# Side-chain changes in a minibinder against a Micromonospora PE family protein

The site on this Micromonospora PE family protein posed a mixed chemical problem: a binder had to cover exposed aliphatic and aromatic side chains while accommodating nearby carboxylates and open loop backbone. The starting design was a three-helix minibinder of 72 residues. All structures and effects on binding described here were computed, and none was measured.

Target sequence: MTEQSVLANLGQFEWDSTESVSYEVAIEAVSQAVAAITPLIATARQQDNDAAVAELINLRKQCIAARNELRPTDHQAIADATQHYRNLAEQLGRRAA

Starting binder sequence: SLREIFDKAVSIIKEKAEEVKDRSSEEKMKMRFNARKFMDYVVKLVEEIVDDKDAILEFRDRLNDTIDLLFQ

The two are predicted to dock like this:
Amino acid sequence: MTEQSVLANLGQFEWDSTESVSYEVAIEAVSQAVAAITPLIATARQQDNDAAVAELINLRKQCIAARNELRPTDHQAIADATQHYRNLAEQLGRRAA
Amino acid sequence: SLREIFDKAVSIIKEKAEEVKDRSSEEKMKMRFNARKFMDYVVKLVEEIVDDKDAILEFRDRLNDTIDLLFQ
Repeated sequence: MTEQSVLANLGQFEWDSTESVSYEVAIEAVSQAVAAITPLIATARQQDNDAAVAELINLRKQCIAARNELRPTDHQAIADATQHYRNLAEQLGRRAA
Repeated sequence: SLREIFDKAVSIIKEKAEEVKDRSSEEKMKMRFNARKFMDYVVKLVEEIVDDKDAILEFRDRLNDTIDLLFQ
């Protein structure tokens, strides 16, 4: 391998796109919200609060569906999901404390 | 020369850092990790043409410091 070959090969590295990185951030935000719901379900079951259990299970199902439907090319949906699900995860984390 | 390789690698990393300069801290961190993978790729190519292990370690250390600076 020559110096000129090394220089040419530097451009062949496969970088993540900013689009791909933004999508990953949104997916992680949804996943954090999903994870935050599980202890709330456990608490609601311990309190025999059937209405809260049903609400939280439905919320978790909705979050999972939103994550599965999110597409890397839908930039507005990605931005909206990141903001929405970060706020949701933070709210859920405070309720579990 | 090794300097030419270093300068081109830094130019590519600068371009990526510029692309995410106004993005969230999480997006910057993910691109920073991608830049470290790029550094590993560059070092492997340099190892094919340089036998001096100390020079390679210095090259890697300088590139790593540059990444840290650019992605602050």

Initially, binder helices 1 and 2 lay against target V6, L7, L10, F13 and W15, while binder K30 paired with target E24 and E28. Each step was compared with the reference, the best design up to that point, and its changes were kept only where stated. Residues belong to the binder unless assigned to the target.

## Step 1: E to R at position 4, L to Q at 45, N to H at 64

The variant came out far behind in the prediction and could not be placed reliably. In the reference, E4 sat near the like-charged target E3, L45 covered target M1, V6 and N9, and N64 had no steady partner. No single change could be blamed.

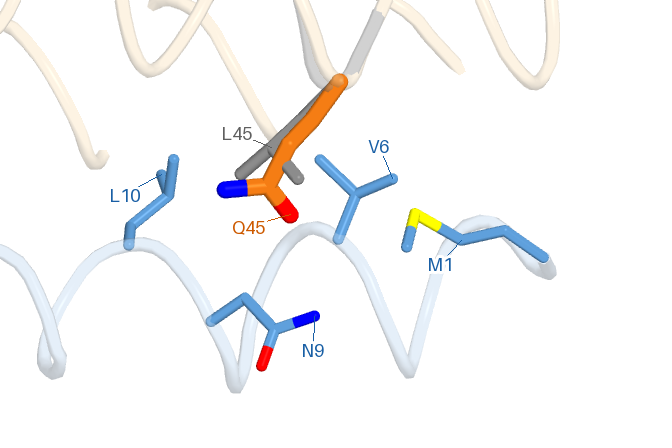
L to Q at position 45, overlaid on the earlier pose, with the old side chain gray, the new one orange and target M1, V6, N9 and L10 blue. In every panel, a dashed line is a polar contact in that particular model; the text goes by what most predictions agree on, which may be fewer bonds.

## Step 2: F to A at position 33, N to K at 34, L to Q at 45

These helix 2 changes were computed to be unfavorable, leaving the binding mode uncertain. F33 had made no lasting contact, but N34 had touched target W15 and hydrogen-bonded to the target D16 backbone. Disturbing those contacts, or those of L45, may have contributed.

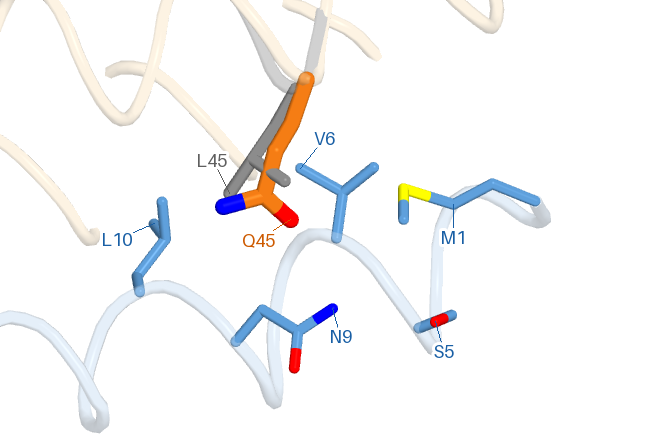
L to Q at position 45, overlaid on the earlier pose beside target M1, S5, V6, N9 and L10.

## Step 3: L to A at position 57

This single change fell far behind in the prediction, with no dependable complex. L57, on helix 3, had not engaged the target, so contacts did not explain the loss. Shortening it may have altered packing between the binder's helices.

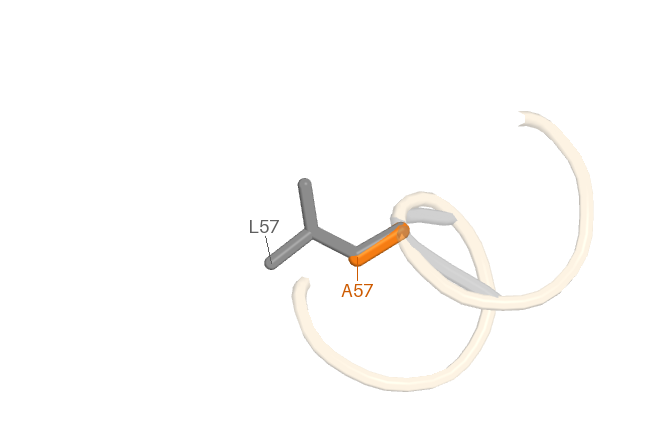
L to A at position 57, overlaid on the earlier pose, with no target residue near enough to draw.

## Step 4: I to N at position 5, N to T at 34, Y to M at 41

The computed effect was strongly unfavorable, and the binder's placement was unresolved. I5 had rested against target E3, V6 and L7, while N34 and Y41 had hydrogen-bonded to the backbone of target D16 and N9, respectively. Asparagine offers little nonpolar surface and methionine lacks tyrosine's hydroxyl, so both packing and hydrogen bonding may have suffered.

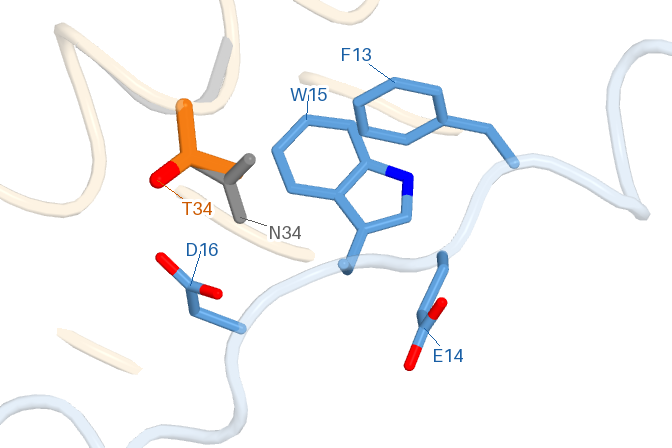
N to T at position 34, overlaid on the earlier pose beside target F13, E14, W15 and D16.

## Step 5: N to H at position 64

Alone, this change came out far behind in the prediction and gave no trustworthy pose. N64 had no steady target contact, leaving the cause unclear. This change might by itself have accounted for the loss in step 1.

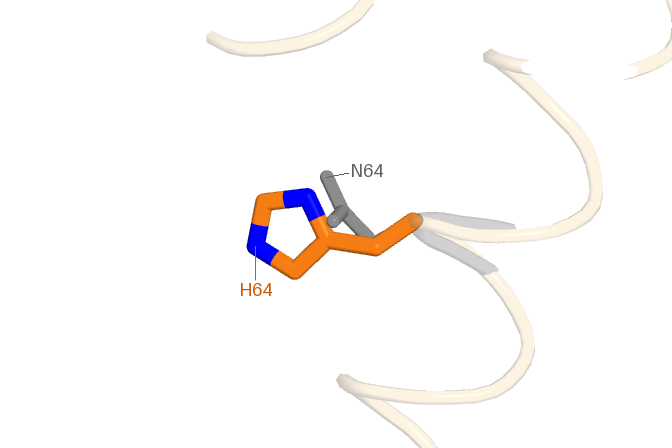
N to H at position 64, overlaid on the earlier pose, with no target residue within drawing range.

## Step 6: N to K at position 34, V to T at 42, L to Q at 45, D to S at 61

This set was computed to be unfavorable. In a shifted pose, Q45 hydrogen-bonded to target N9, T42 still met target L10, and position 61 stayed unengaged. K34 lacked the bond to the target D16 backbone, and I13, R23 and E26 also lost contacts, which may have outweighed the gains.

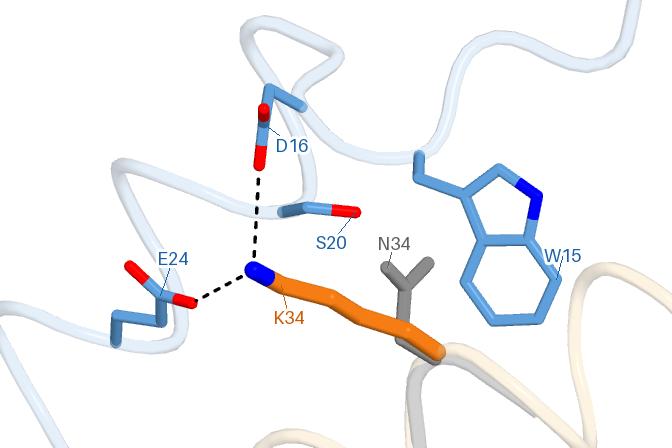
N to K at position 34 near target W15, D16, S20 and E24, with the old binder overlaid on the new pose.

## Step 7: E to K at position 4, K to I at 30, M to R at 39, Y to W at 41

The prediction put this variant about level with the reference. K4 reached target L7, and W41 spread onto target L10 and Q12 but lost tyrosine's hydrogen bond. I30 gave up the salt bridges to target E24 and E28, while R39 found no partner. Gains and losses possibly cancelled.

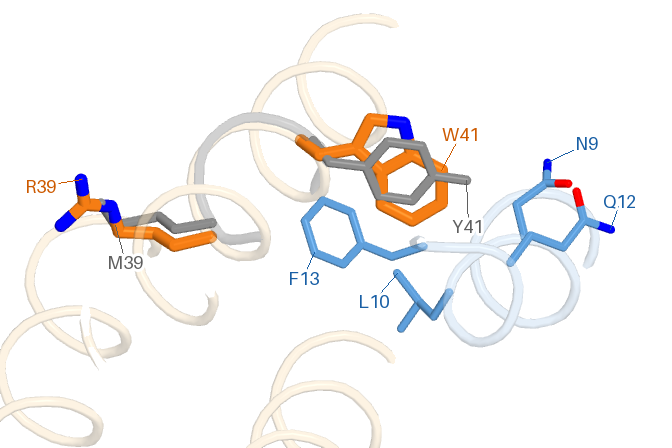
Y to W at position 41 and M to R at 39, with target N9, L10, Q12 and F13.

## Step 8: I to M at position 5, K to I at 37, I to L at 49

The design landed far behind in the prediction, without a reliable binding mode. Both isoleucines had contacted target E3 and V6, and K37 had lain against target F13. The replacements were all hydrophobic, suggesting that nonpolar character alone was insufficient.

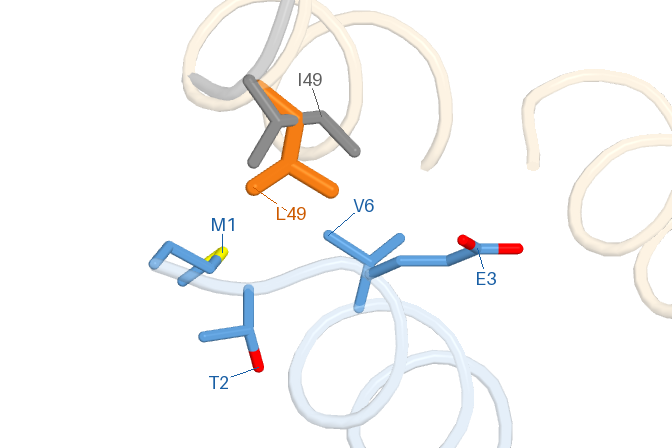
I to L at position 49, overlaid on the earlier pose beside target M1, T2, E3 and V6.

## Step 9: F to A at position 33, K to L at 37, L to A at 57, N to H at 64

This combination came out ahead in the prediction and became the reference. The pose shifted: A33 settled against target V21 and E24, and L37 touched target P72 as well as F13. Helix 3 joined the interface, with the A57 backbone hydrogen-bonding to target N68 and H64 lying against target I27 and R67.

The changes at 57 and 64 had each been strongly unfavorable alone, so their effect depended on context. A smaller residue at 33 may have permitted the new orientation, although no variant isolated it.

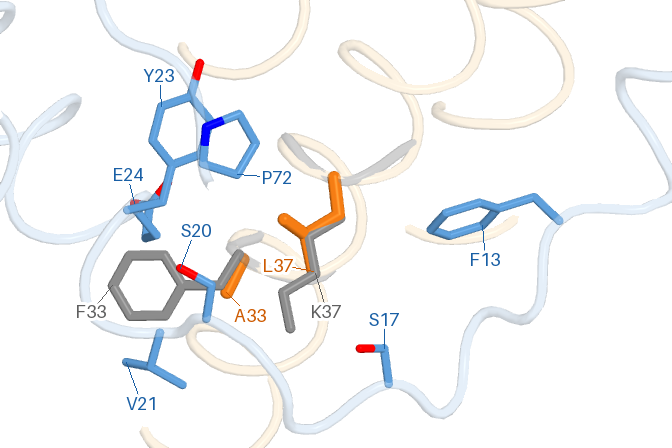
K to L at position 37 and F to A at 33 near target F13, S17, S20, V21, Y23, E24 and P72, with the old binder overlaid on the new pose.

## Step 10: R to L at position 36

Leucine here was computed to be strongly unfavorable. R36, on helix 2, had stretched along target Y23 and I27 and formed a salt bridge with target E24, whereas L36 only touched that glutamate. The position apparently needed arginine's reach, its charge or both.

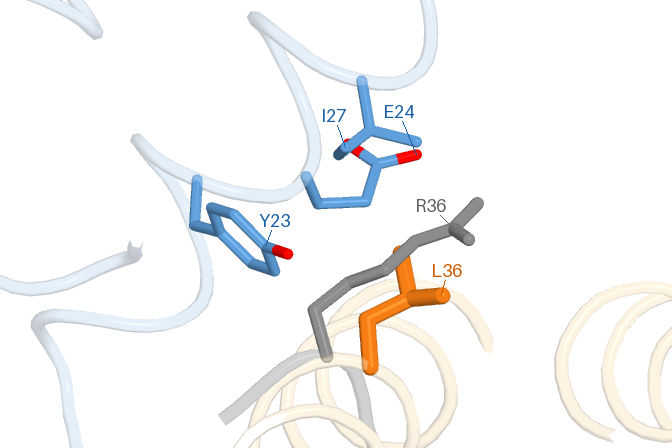
R to L at position 36, with target Y23, E24 and I27.

## Step 11: I to E at position 5, I to M at 49, D to V at 68

The variant finished behind the reference in the prediction. E5 gained hydrogen bonds to target S5 and the V6 backbone but left target L7, and M49 retained only target V6. V68 lost aspartate's hydrogen bond to target S31 and salt bridge with target R67. The new polar contacts seemingly did not compensate.

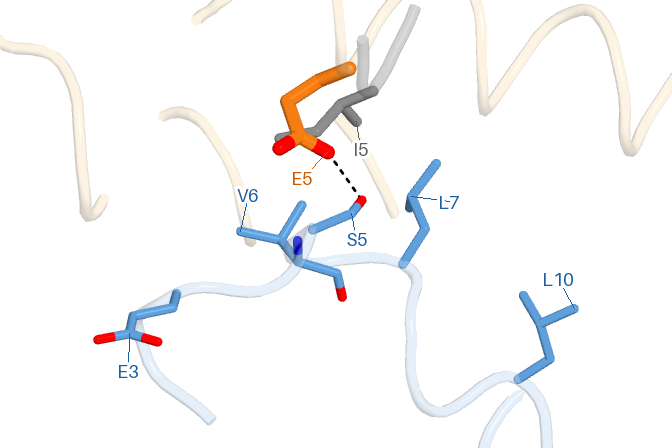
I to E at position 5, with target E3, S5, V6, L7 and L10.

## Step 12: D to S at position 61

Serine was computed to be favorable and was carried forward. D61, on helix 3, had formed a salt bridge with target R67, whereas S61 hydrogen-bonded to that arginine through backbone and side chain. A small hydroxyl may have fitted this spot better than a carboxylate, despite the lost charge pairing.

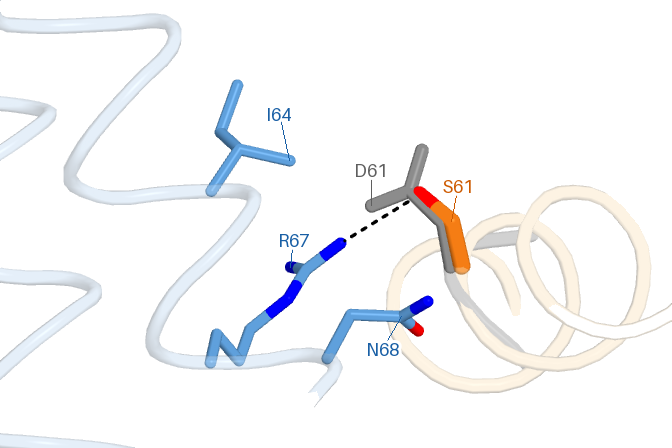
D to S at position 61, with target I64, R67 and N68.

## Step 13: L to H at position 37, D to P at 40, K to Y at 44, I to M at 49

These changes put the design far behind in the prediction, and no credible complex emerged. D40 had paired with target R71, L37 and I49 had supplied nonpolar contacts, and K44 had only grazed target T73. Proline, which lacks a backbone NH, could have disrupted helix 2, but it was not tested alone.

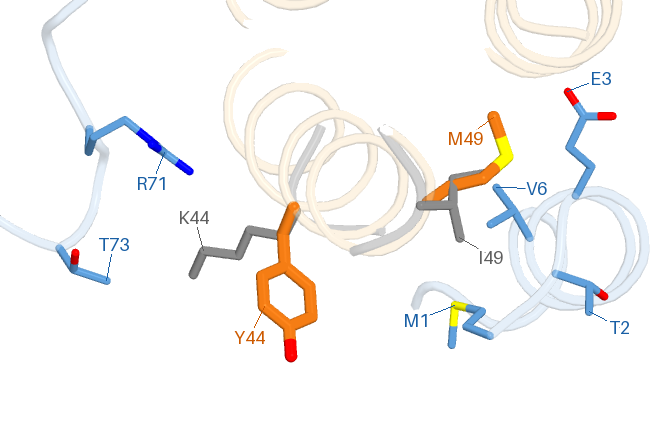
I to M at position 49 and K to Y at 44, overlaid on the earlier pose beside target M1, T2, E3, V6, R71 and T73.

## Step 14: L to Q at position 45

The change was computed to be roughly neutral, and the reference stood. Glutamine kept contact with target V6 and traded target M1 for a hydrogen bond to target N9, apparently an even exchange.

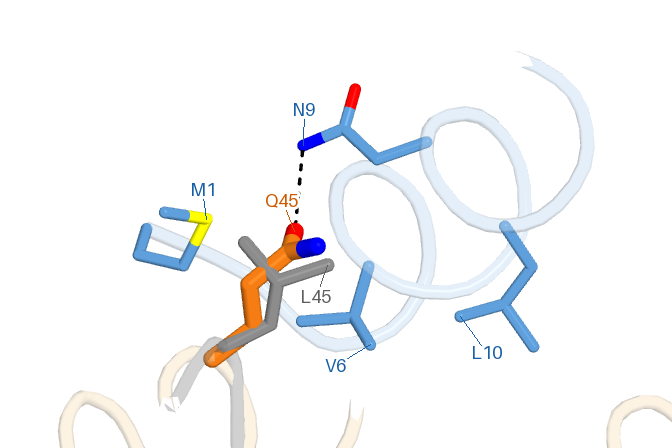
L to Q at position 45, with target M1, V6, N9 and L10.

## Step 15: E to R at position 4, N to K at 34, L to Q at 45

Together these came out ahead in the prediction, and all were kept. R4 formed a salt bridge with target E3, where glutamate had merely brushed target L7. K34 stayed against target W15 but moved its hydrogen bonding to target S17, and Q45 again bonded to target N9. Since Q45 alone was neutral, the gain probably involved R4, K34 or both.

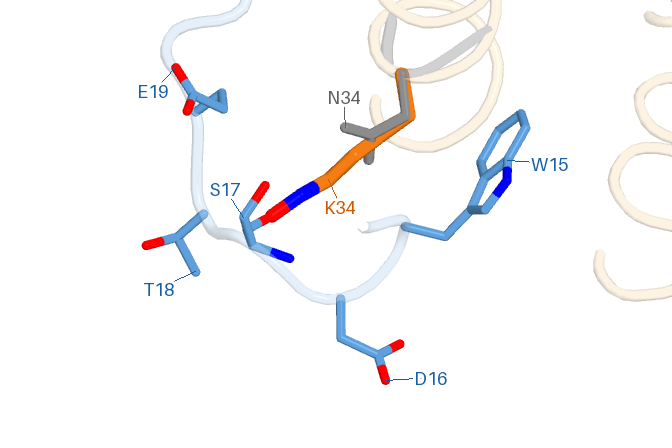
N to K at position 34, with target W15, D16, S17, T18 and E19.

## Step 16: I to K at position 12, R to V at 36, I to Q at 49, H to R at 64

The computed outcome was strongly unfavorable, with no settled placement. Polar residues replaced I12, which had covered target L10 and W15, and I49, which had covered target M1, T2 and V6. Valine could not keep the salt bridge to target E24, and R64 risked repulsion from target R67. Any of these could have contributed.

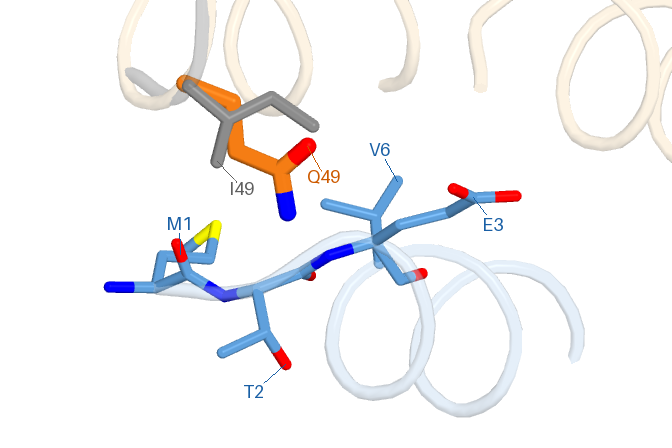
I to Q at position 49, overlaid on the earlier pose beside target M1, T2, E3 and V6.

## Step 17: I to K at position 12, A to G at 33, Q to M at 45

This variant came out behind in the prediction. K12 kept target W15 but lost target L10, G33 no longer reached target V21, and M45 preserved packing without the hydrogen bond to target N9. Thinner nonpolar coverage was a plausible cause, as was glycine's weak helix propensity.

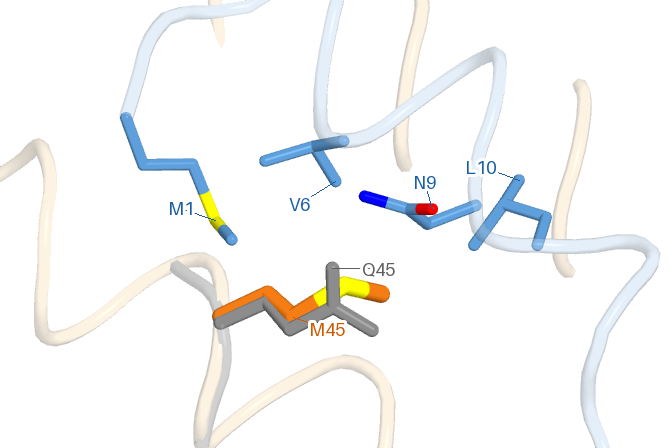
Q to M at position 45, with target M1, V6, N9 and L10.

## Step 18: K to V at position 16, K to L at 34, R to T at 60

The set was computed to be highly unfavorable. V16 and L34 still contacted target W15, but leucine lost the hydrogen bonds to target S17. R60 had bonded to target Y23 and the backbone of target N68 and L70, whereas the shorter T60 only rested against that asparagine. Losing these polar links likely mattered.

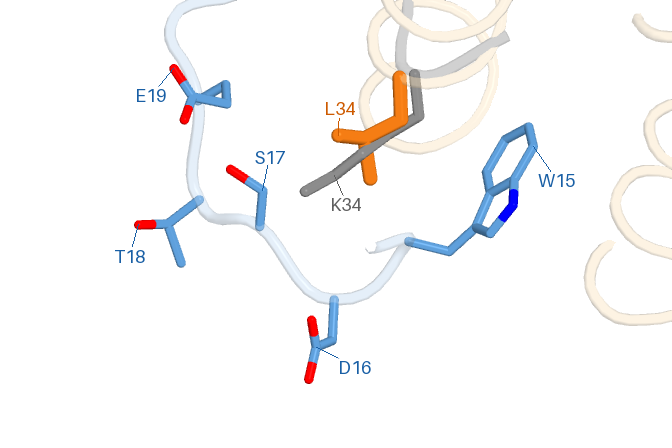
K to L at position 34, with target W15, D16, S17, T18 and E19.

## Step 19: M to L at position 29, R to K at 32, V to T at 42

The prediction placed this variant ahead, making it the reference. L29 and T42 preserved contacts with target V21 and L10, respectively, while K32 kept the salt bridge to target E24 and added target E28. Elsewhere, K34 gained target F13 and the E14 backbone, and Y41 reached target L10. Broader charge pairing may have helped, though the changes were not separated.

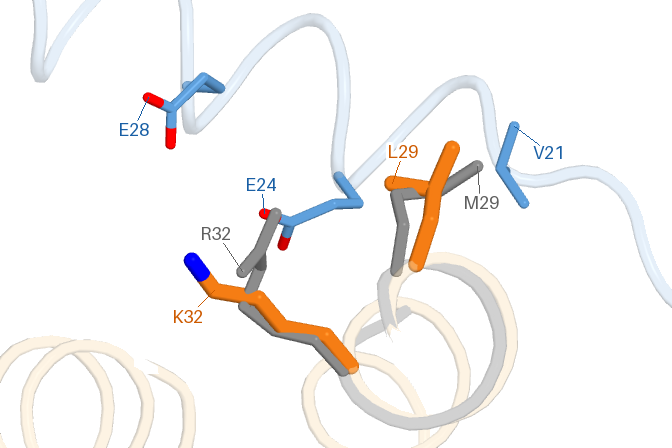
R to K at position 32 and M to L at 29, with target V21, E24 and E28.

## The final design and what the target wants

The best design came from step 19 and also carried the changes of steps 9, 12 and 15. It came out far ahead of the start in the prediction, with a confidently modelled interface.

Final binder sequence: SLRRIFDKAVSIIKEKAEEVKDRSSEEKLKMKAKARLFMDYTVKQVEEIVDDKDAIAEFRSRLHDTIDLLFQ

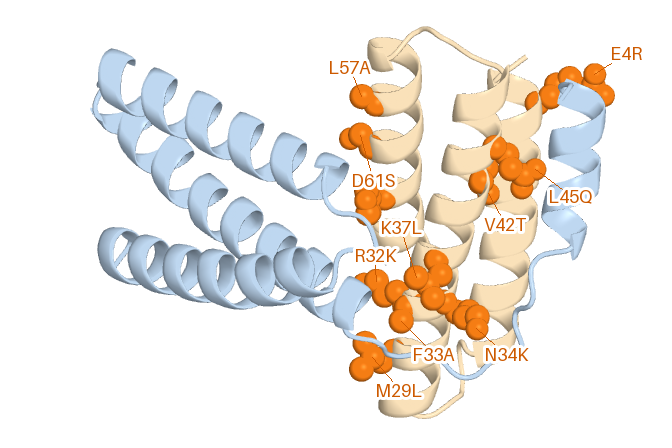
The whole final complex, with the target pale blue, the binder pale orange and side chains that differ from the start as orange spheres.

The predictions favored nonpolar coverage of target V6, L7, L10, F13 and W15, supplied by I5, I12, F38, Y41 and I49, with a small A33 and an aliphatic L37 alongside. They also favored complementary charges around that patch: R4 for target E3, K34 for target E19, and K32 and R36 for the acidic surface around target E24. Acidic D40 and E47 met target R71, and D65 and D68 met target R67. Helix 3 contributed a long hydrogen-bond donor, R60, and a small hydroxyl, S61. Single changes supported R36 and S61 most directly, while position 45 accepted leucine or glutamine.

The predictions argued against shortening R36 and, from grouped changes only, against replacing the isoleucines at 5, 12 and 49, stripping the hydrogen bonds made at 34 and 60, or putting proline or glycine into helix 2. A57 and H64 were unfavorable singly and entered the design only with A33 and L37, in a pose that brought helix 3 onto the target.